The target is a Kazal-like domain-containing protein from Drosophilinae.

Target sequence: MKAFLPLCVIFALAFSQVSANCSADCPDTEEVIWALDDSCLVFRNKCYFDKAHCYRDEPLTITTKAECQNFCRFKCQFIYDPVVGTYKGESMTFGNKCEMETYNCFTGETYV

Starting binder: NNMKKEKKEKIKEKIEEIQDLLRTAMFEIFMLIEELEEEEDEEKEEIIEELEEIYDELRSIGYSLTDIKYMLN

Predicted complex (target, then binder):
Amino acid sequence: MKAFLPLCVIFALAFSQVSANCSADCPDTEEVIWALDDSCLVFRNKCYFDKAHCYRDEPLTITTKAECQNFCRFKCQFIYDPVVGTYKGESMTFGNKCEMETYNCFTGETYV
Amino acid sequence: NNMKKEKKEKIKEKIEEIQDLLRTAMFEIFMLIEELEEEEDEEKEEIIEELEEIYDELRSIGYSLTDIKYMLN
């Protein structure tokens, strides 16, 4: 018996339970969460924080804006893979997701 | 393309160094823009627009350098 298939099913079930919230549309409510691993990320609210958490093995550490912003990522790759983010009725196109996350980190604005 | 693999890798490494310089310059421009946005002076808006344009030009150059790295693969 290939144990990988049973483990894959069990892992997928656990992942599916966690990712049930990962596919849901998040509300626009602004209850900003600053969270840190090697670099700082900012989330519009807990729903977005939980969605980013779904695909991680390690939890992000919630922290303050001031501490987190010391670790904003700025070394994005020069790869054009555009994303459109919306925040408070304004839309911006970013060159890639890393650039949008970087902008959000430095400004505290939560384009998504 | 008959360029030796070792030479291609050295050129790509130099291009990455140039891209690091671009990231540093772009970071400093971003910080200038953030500082200026806290000013109340109307003169700031034209300066911010020019800095944003320069930022975008540097980003575009970075993309072009990535294209060159792909040509060396």

Every structure and binding change described here is a computational prediction, not an experimental observation.

## Candidate 1: L22Y/R59H/G62L

Problem: On the binder's first helix, L22 rests against target F78. On its second, R59 forms a salt bridge with target E99, and G62 grazes F78. What does L22Y/R59H/G62L do to the strength of the complex?

Solution: Nothing notable is predicted, but the binder sits differently. Y22 has no stable partner, H59 hydrogen-bonds to the backbone of target N70, and L62 leans on N70. These contacts may offset the lost ones. The starting design remains the current lead.

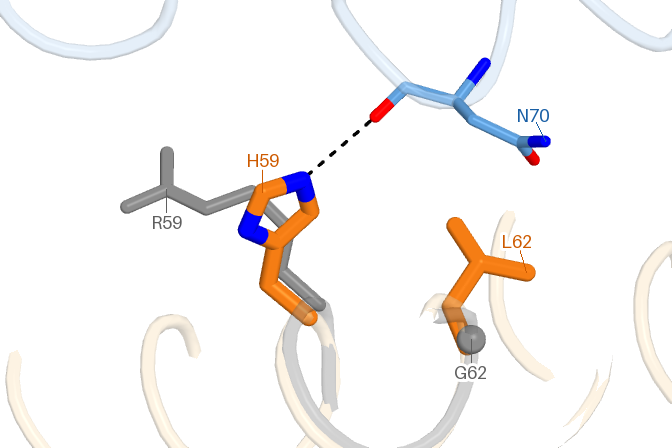
R59H/G62L near target N70, with the old binder overlaid on the new pose, old side chains in gray, new ones in orange and target residues in blue. In every panel, a dashed line is a polar contact in that particular model; the text follows the consensus of the predictions, so the two can differ.

## Candidate 2: Q19V/L22D

Problem: Binder Q19 and L22 both press against target F78. Say what Q19V/L22D does to the interaction.

Solution: It loosens the modelled interaction greatly, and the binder cannot be placed reliably. A charged aspartate beside an aromatic ring is a plausible cause, though Q19V may contribute.

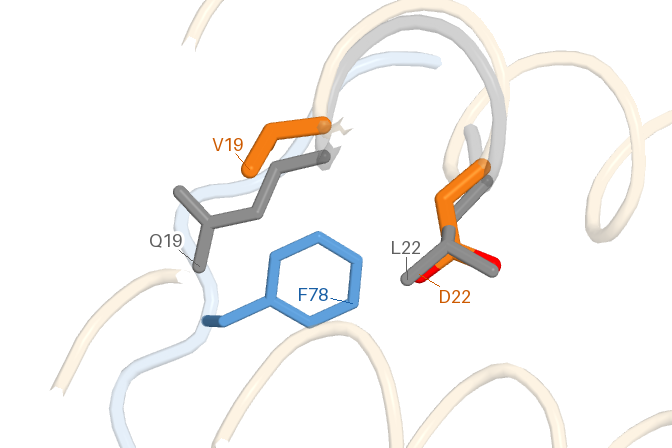
Q19V/L22D beside target F78.

## Candidate 3: R23S

Problem: R23, on the binder's first helix, lies against target K75 and F78 and hydrogen-bonds to the C76 backbone. Does R23S hold the target more firmly than the current lead does?

Solution: Yes, more firmly, by prediction. S23 keeps only the K75 contact, so contacts alone don't explain the gain. Removing a long, positive side chain beside a lysine may ease crowding or repulsion. R23S is carried forward.

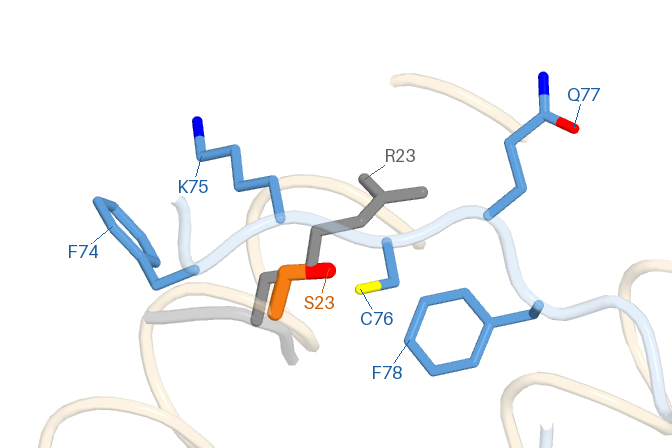
R23S with target F74 through F78.

## Candidate 4: Q19R/Y63W

Problem: Binder Q19 meets target F78, while Y63, on the second helix, nestles against target F78, I79 and Y80. What is the expected outcome of Q19R/Y63W?

Solution: Probably much weaker binding, with no dependable model of the complex. Tryptophan may be too bulky for the tyrosine's place, but its effect cannot be separated from the arginine's.

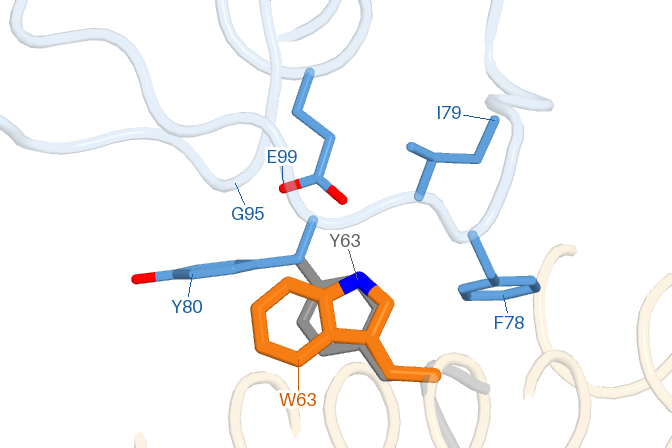
Y63W with target F78, I79, Y80 and E99.

## Candidate 5: Q19T/L22F/R59N

Problem: Binder Q19 and L22 contact target F78, and R59 pairs with target E99. Is Q19T/L22F/R59N a good or bad idea for binding?

Solution: A bad idea: predicted binding drops sharply, and the binder's position becomes uncertain. Asparagine cannot keep the salt bridge, and the other edits may disturb the fit around F78.

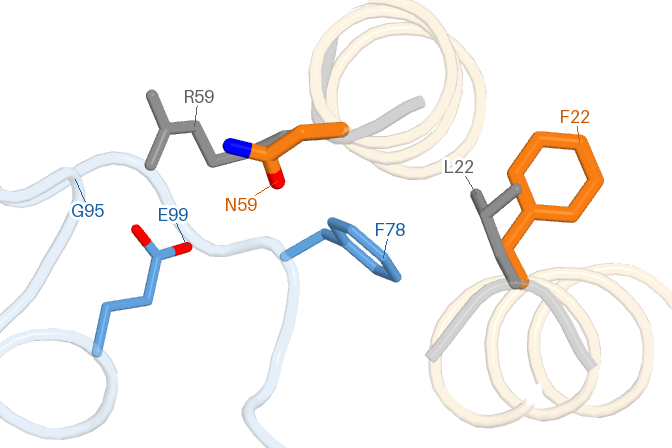
R59N and L22F with target F78, G95 and E99.

## Candidate 6: Q19F/R59L/T66W

Problem: Binder Q19 touches target F78, R59 bridges to target E99, and second-helix T66 hydrogen-bonds to the F78 backbone. What does Q19F/R59L/T66W do to the strength of the complex?

Solution: It weakens the computed complex severely, leaving no trustworthy arrangement. Losing both the arginine's charge and the threonine's hydroxyl may cost more than added hydrophobic bulk can repay.

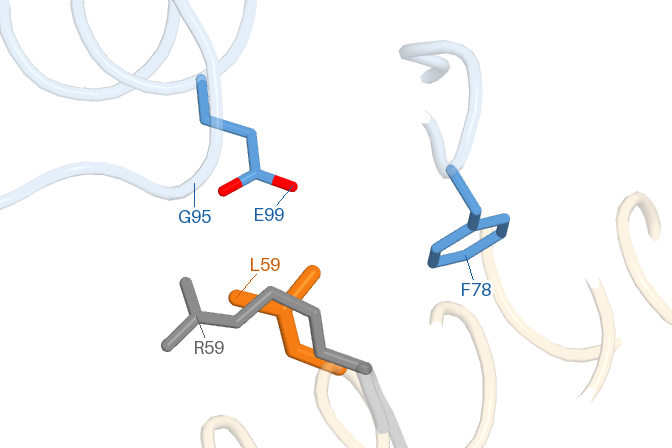
R59L with target F78, G95 and E99.

## Candidate 7: T24Y

Problem: T24, on the binder's first helix, only brushes target F74 and K75. Say what T24Y does to the interaction.

Solution: It tightens the predicted interaction. Y24 settles against F74, suggesting that this spot suits more nonpolar surface than threonine offers. T24Y joins the current lead.

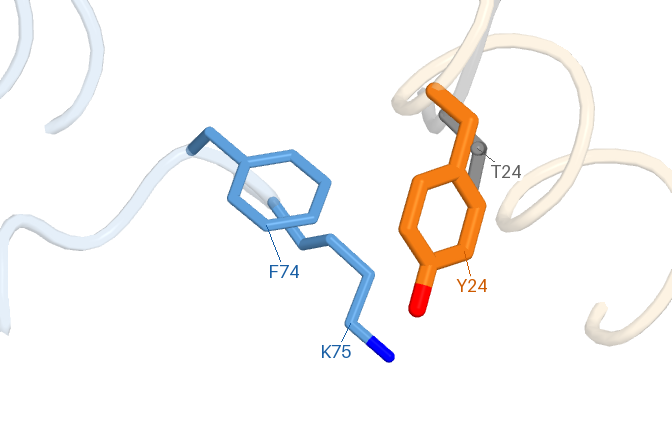
T24Y beside target F74 and K75.

## Candidate 8: G62F

Problem: Binder G62 makes only glancing contact with target F78. Does G62F leave the target bound more firmly than the current lead does?

Solution: No, far less firmly in the model, which finds no convincing placement. There is probably too little room for a ring here. Candidate 1 tolerates leucine, but with other edits and a different pose.

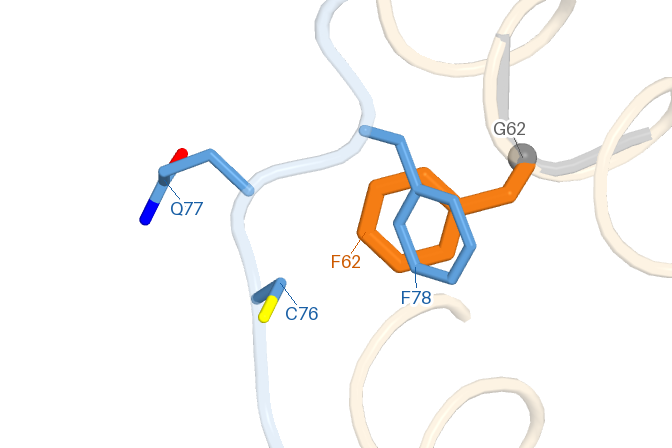
G62F, overlaid on the earlier design's pose, with target C76, Q77 and F78.

## Candidate 9: Q19E/Y24A/R59S

Problem: Binder Q19 sits against target F78, Y24 against target F74, and R59 pairs with target E99. What is the expected outcome of Q19E/Y24A/R59S?

Solution: Probably greatly diminished binding, and the new contacts cannot be read reliably. The edits remove a ring and a salt bridge while putting charge near F78, any of which could hurt.

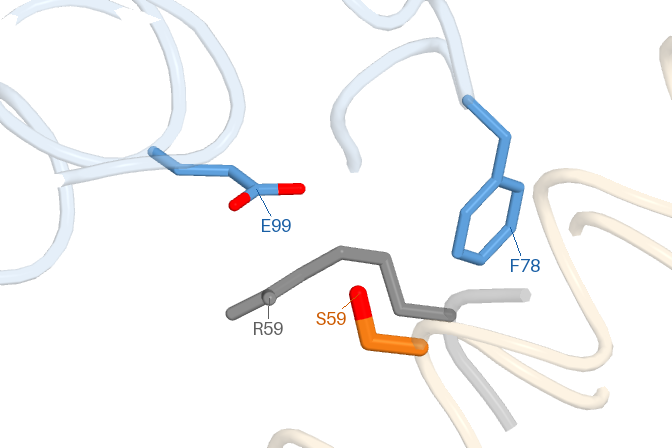
R59S with target F78 and E99.

## Candidate 10: F27R/Y55K

Problem: The binder's first-helix F27 lies against target F74 and F106, while its second-helix Y55 has no lasting target contact. F27R/Y55K: good idea or bad?

Solution: A good idea, as predicted affinity rises. R27 meets the same two rings, and K55 stays unengaged. Arginine may favor aromatic faces through its positive charge, though neither edit is tested alone. Both are carried forward.

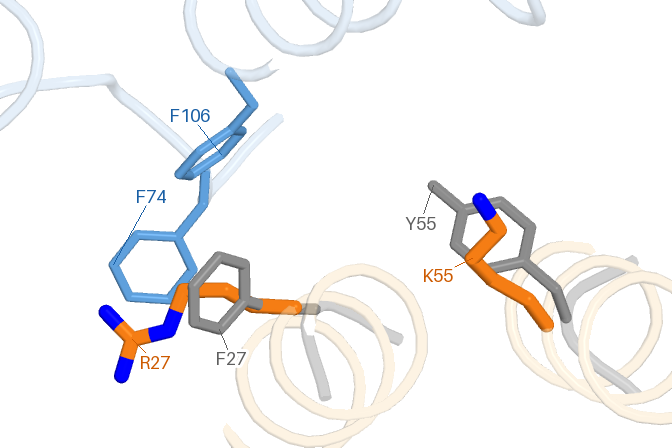
F27R/Y55K with target F74 and F106.

## Candidate 11: Y63S

Problem: Binder Y63 spans target F78, I79 and Y80. What does Y63S do to the strength of the complex?

Solution: It is predicted to weaken it greatly. S63 scarcely reaches F78, and binder F30 loses contact with target T107. Serine seems too small to cover this hydrophobic stretch of loop.

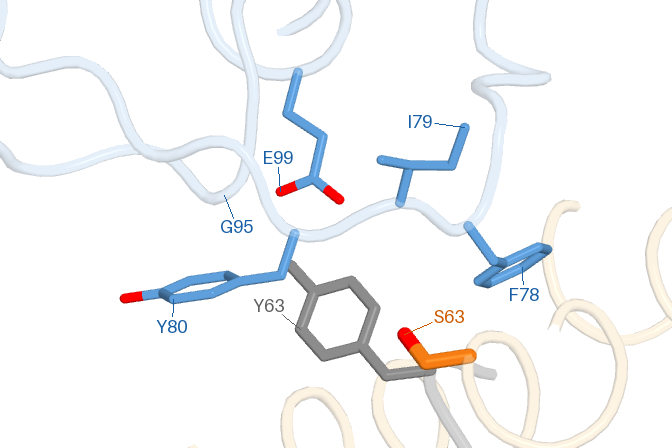
Y63S with target F78, I79, Y80 and E99.

## Candidate 12: S64G

Problem: S64, on the binder's second helix, has no consistent partner on the target. Say what S64G does to the interaction.

Solution: Nothing notable; the modelled interaction holds. G64 finds no partner either, which probably explains the indifference. The current lead keeps serine.

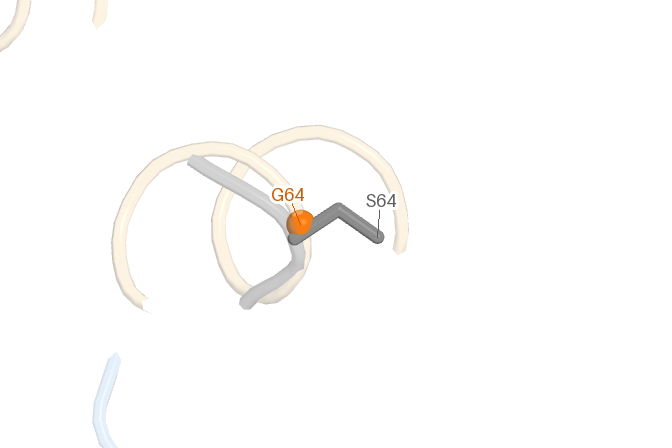
S64G, with no target residue near enough to draw.

## Candidate 13: R27K/E34L/E57D

Problem: Binder R27 contacts target F74 and F106, first-helix E34 skims target T107, and second-helix E57 has no regular target contact. Does R27K/E34L/E57D grip the target more firmly than the current lead?

Solution: Yes, the computed grip is firmer. K27 retains both rings, L34 lightly touches F106 and T107, and D57 stays unengaged, while binder F30 loses T107. The contacts offer no clear explanation, although leucine may suit F106's neighborhood better than glutamate. All three edits are kept.

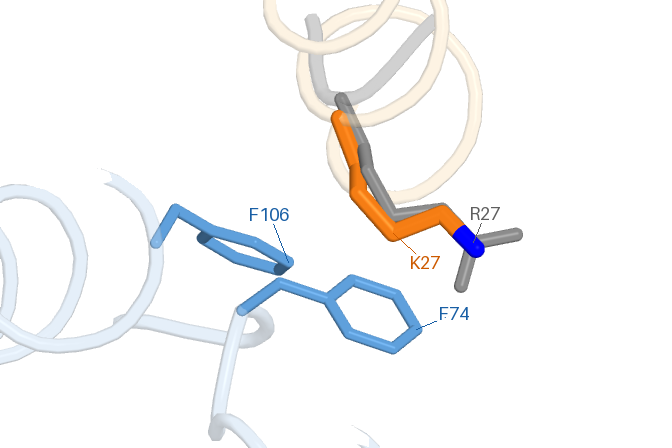
R27K with target F74 and F106.

## Candidate 14: L22K

Problem: Binder L22 rests on target F78. What is the expected outcome of L22K?

Solution: Probably far weaker binding. K22 hardly meets F78. This lone edit suggests that, in this pose, the ring needs a hydrophobic neighbor at position 22, consistent with the aspartate in candidate 2.

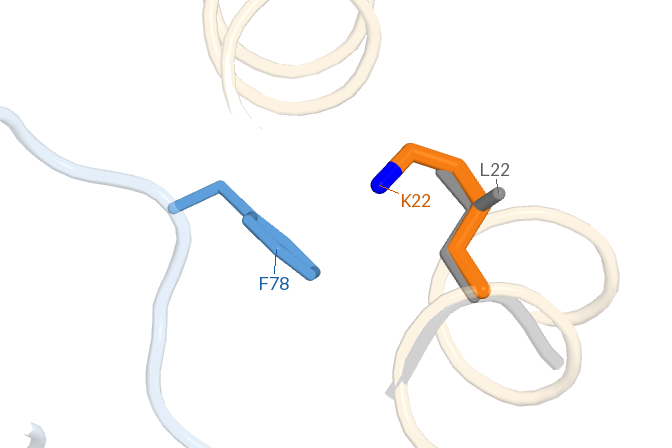
L22K beside target F78.

## Candidate 15: Y24V

Problem: Binder Y24 now lies against both target F74 and K75. Is Y24V a good or bad idea for binding?

Solution: Neither, really: predicted binding holds steady. V24 only grazes those residues, and binder D20 loses its salt bridge to K75, so the contacts don't explain the tie. Nonpolar character may matter more here than a ring. The current lead keeps Y24.

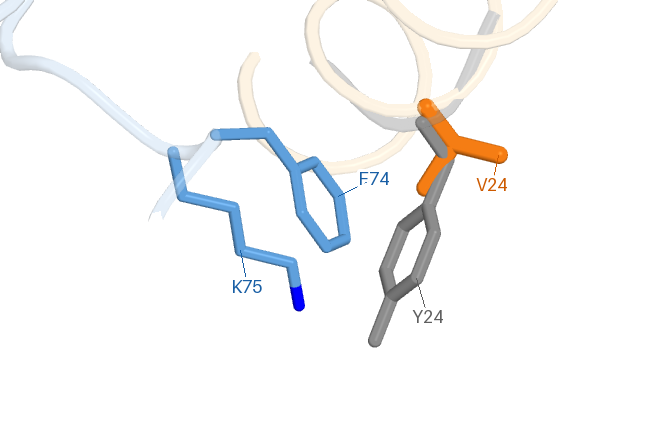
Y24V beside target F74 and K75.

## Candidate 16: L34M/G62V

Problem: Binder L34 brushes target F106 and T107, and G62 just reaches target F78. What does L34M/G62V do to the strength of the complex?

Solution: It weakens the modelled complex greatly, despite new contacts. M34 engages F106 and V62 engages F78, while binder S23 gains F78, F30 regains T107, and Y63 hydrogen-bonds to target E99. However, binder L22 loses F78, and S23 and Y24 lose target K75. Valine may wedge the interface out of register, though methionine could share the blame.

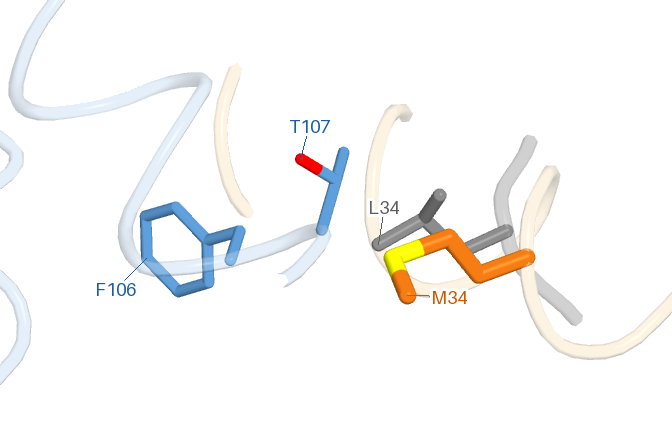
L34M beside target F106 and T107.

## Candidate 17: S23E/Y70L

Problem: Binder S23 contacts target K75, and second-helix Y70 skims target I79. Say what S23E/Y70L does to the interaction.

Solution: It loosens the predicted interaction drastically. E23 meets target K75 and F78 and hydrogen-bonds to the C76 and Q77 backbones, but L70 has no stable contact and binder Y24 loses K75. As with arginine, a long charged residue at 23 may cost more than its contacts return, though Y70L could also matter.

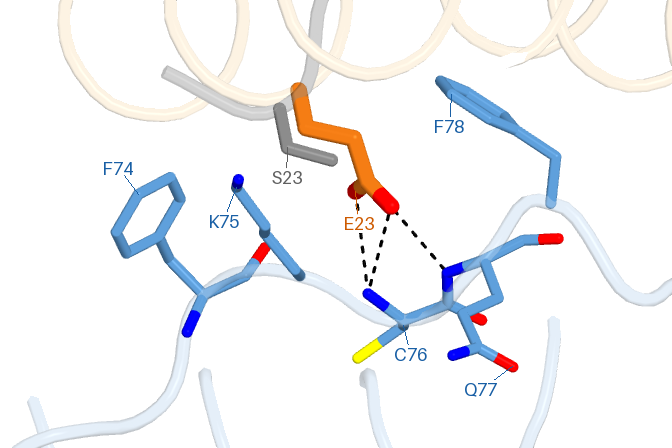
S23E with target F74 through F78.

## Candidate 18: Y63V/Y70F

Problem: Binder Y63 covers target F78, I79 and Y80, while binder Y70 grazes I79. Does Y63V/Y70F hold the target more firmly than the current lead?

Solution: No, less firmly, by prediction. V63 keeps only F78, and F70 has no persistent contact. Valine probably preserves part of the tyrosine's hydrophobic role, which would fit a milder loss than with serine, but the second edit clouds the comparison.

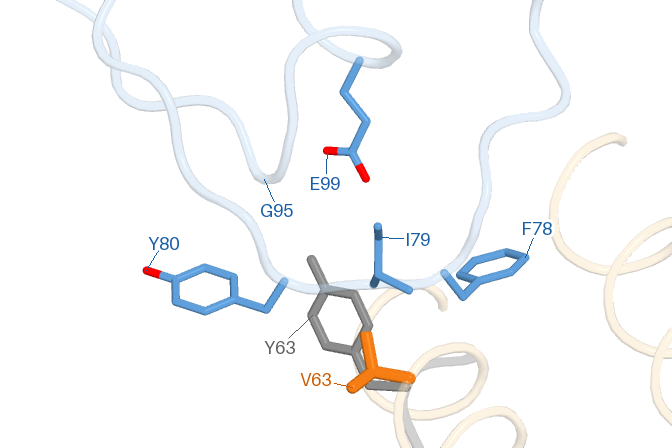
Y63V with target F78, I79, Y80 and E99.

## Candidate 19: Q19R/D20E/G62D

Problem: Binder Q19 leans on target F78, first-helix D20 lies against target K75 in a salt bridge, and G62 brushes F78. Q19R/D20E/G62D: good idea or bad?

Solution: A bad idea; computed binding falls steeply, and no reliable arrangement emerges. Charges on both helices near F78 may be unwelcome, especially in the seemingly tight space at 62, but no edit is isolated.

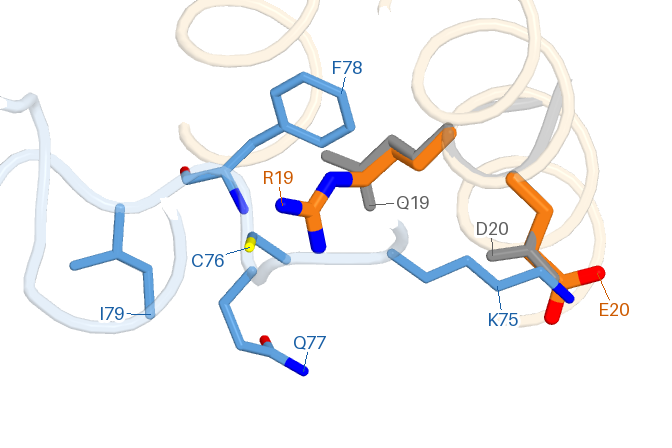
D20E and Q19R, overlaid on the earlier design's pose, with target K75 through I79.

## What this target wants

The best design is candidate 13, which carries R23S/T24Y/F27K/E34L/Y55K/E57D and is predicted to bind far better than the start.

Final binder: NNMKKEKKEKIKEKIEEIQDLLSYAMKEIFMLILELEEEEDEEKEEIIEELEEIKDDLRSIGYSLTDIKYMLN

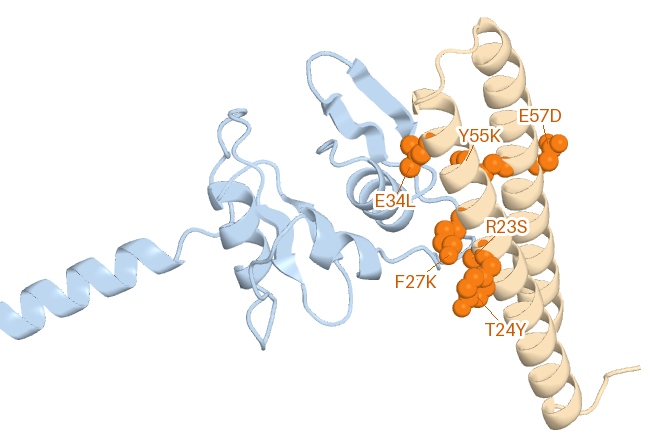
The final complex, with the target pale blue, the binder pale orange and side chains that differ from the start as orange spheres.

The predictions favor a binder that fits closely around the target's loop residue F78. Binder Q19, L22, M26 and Y63 surround it, and T66 hydrogen-bonds to its backbone. Single edits support a hydrophobic leucine at 22, a large aromatic tyrosine at 63 that also reaches target I79 and Y80, and small residues at 23 and 62. The case for keeping Q19 and T66 rests on combined edits.

A second patch involves target F74 and the helical Y103 and F106, met by binder Y24, K27, F30 and M31. Tyrosine or valine serves at 24. A long, positive side chain at 27 and leucine at 34 appear in improved designs, though never as lone edits. Salt bridges from binder D20 to target K75 and binder R59 to target E99 complete the interface.

The predictions argue against charge at 22, bulk at 62 in this pose and shrinking 63, and more tentatively against long charged residues at 23 or giving up R59. They favor a good fit around F78 over simply adding contacts.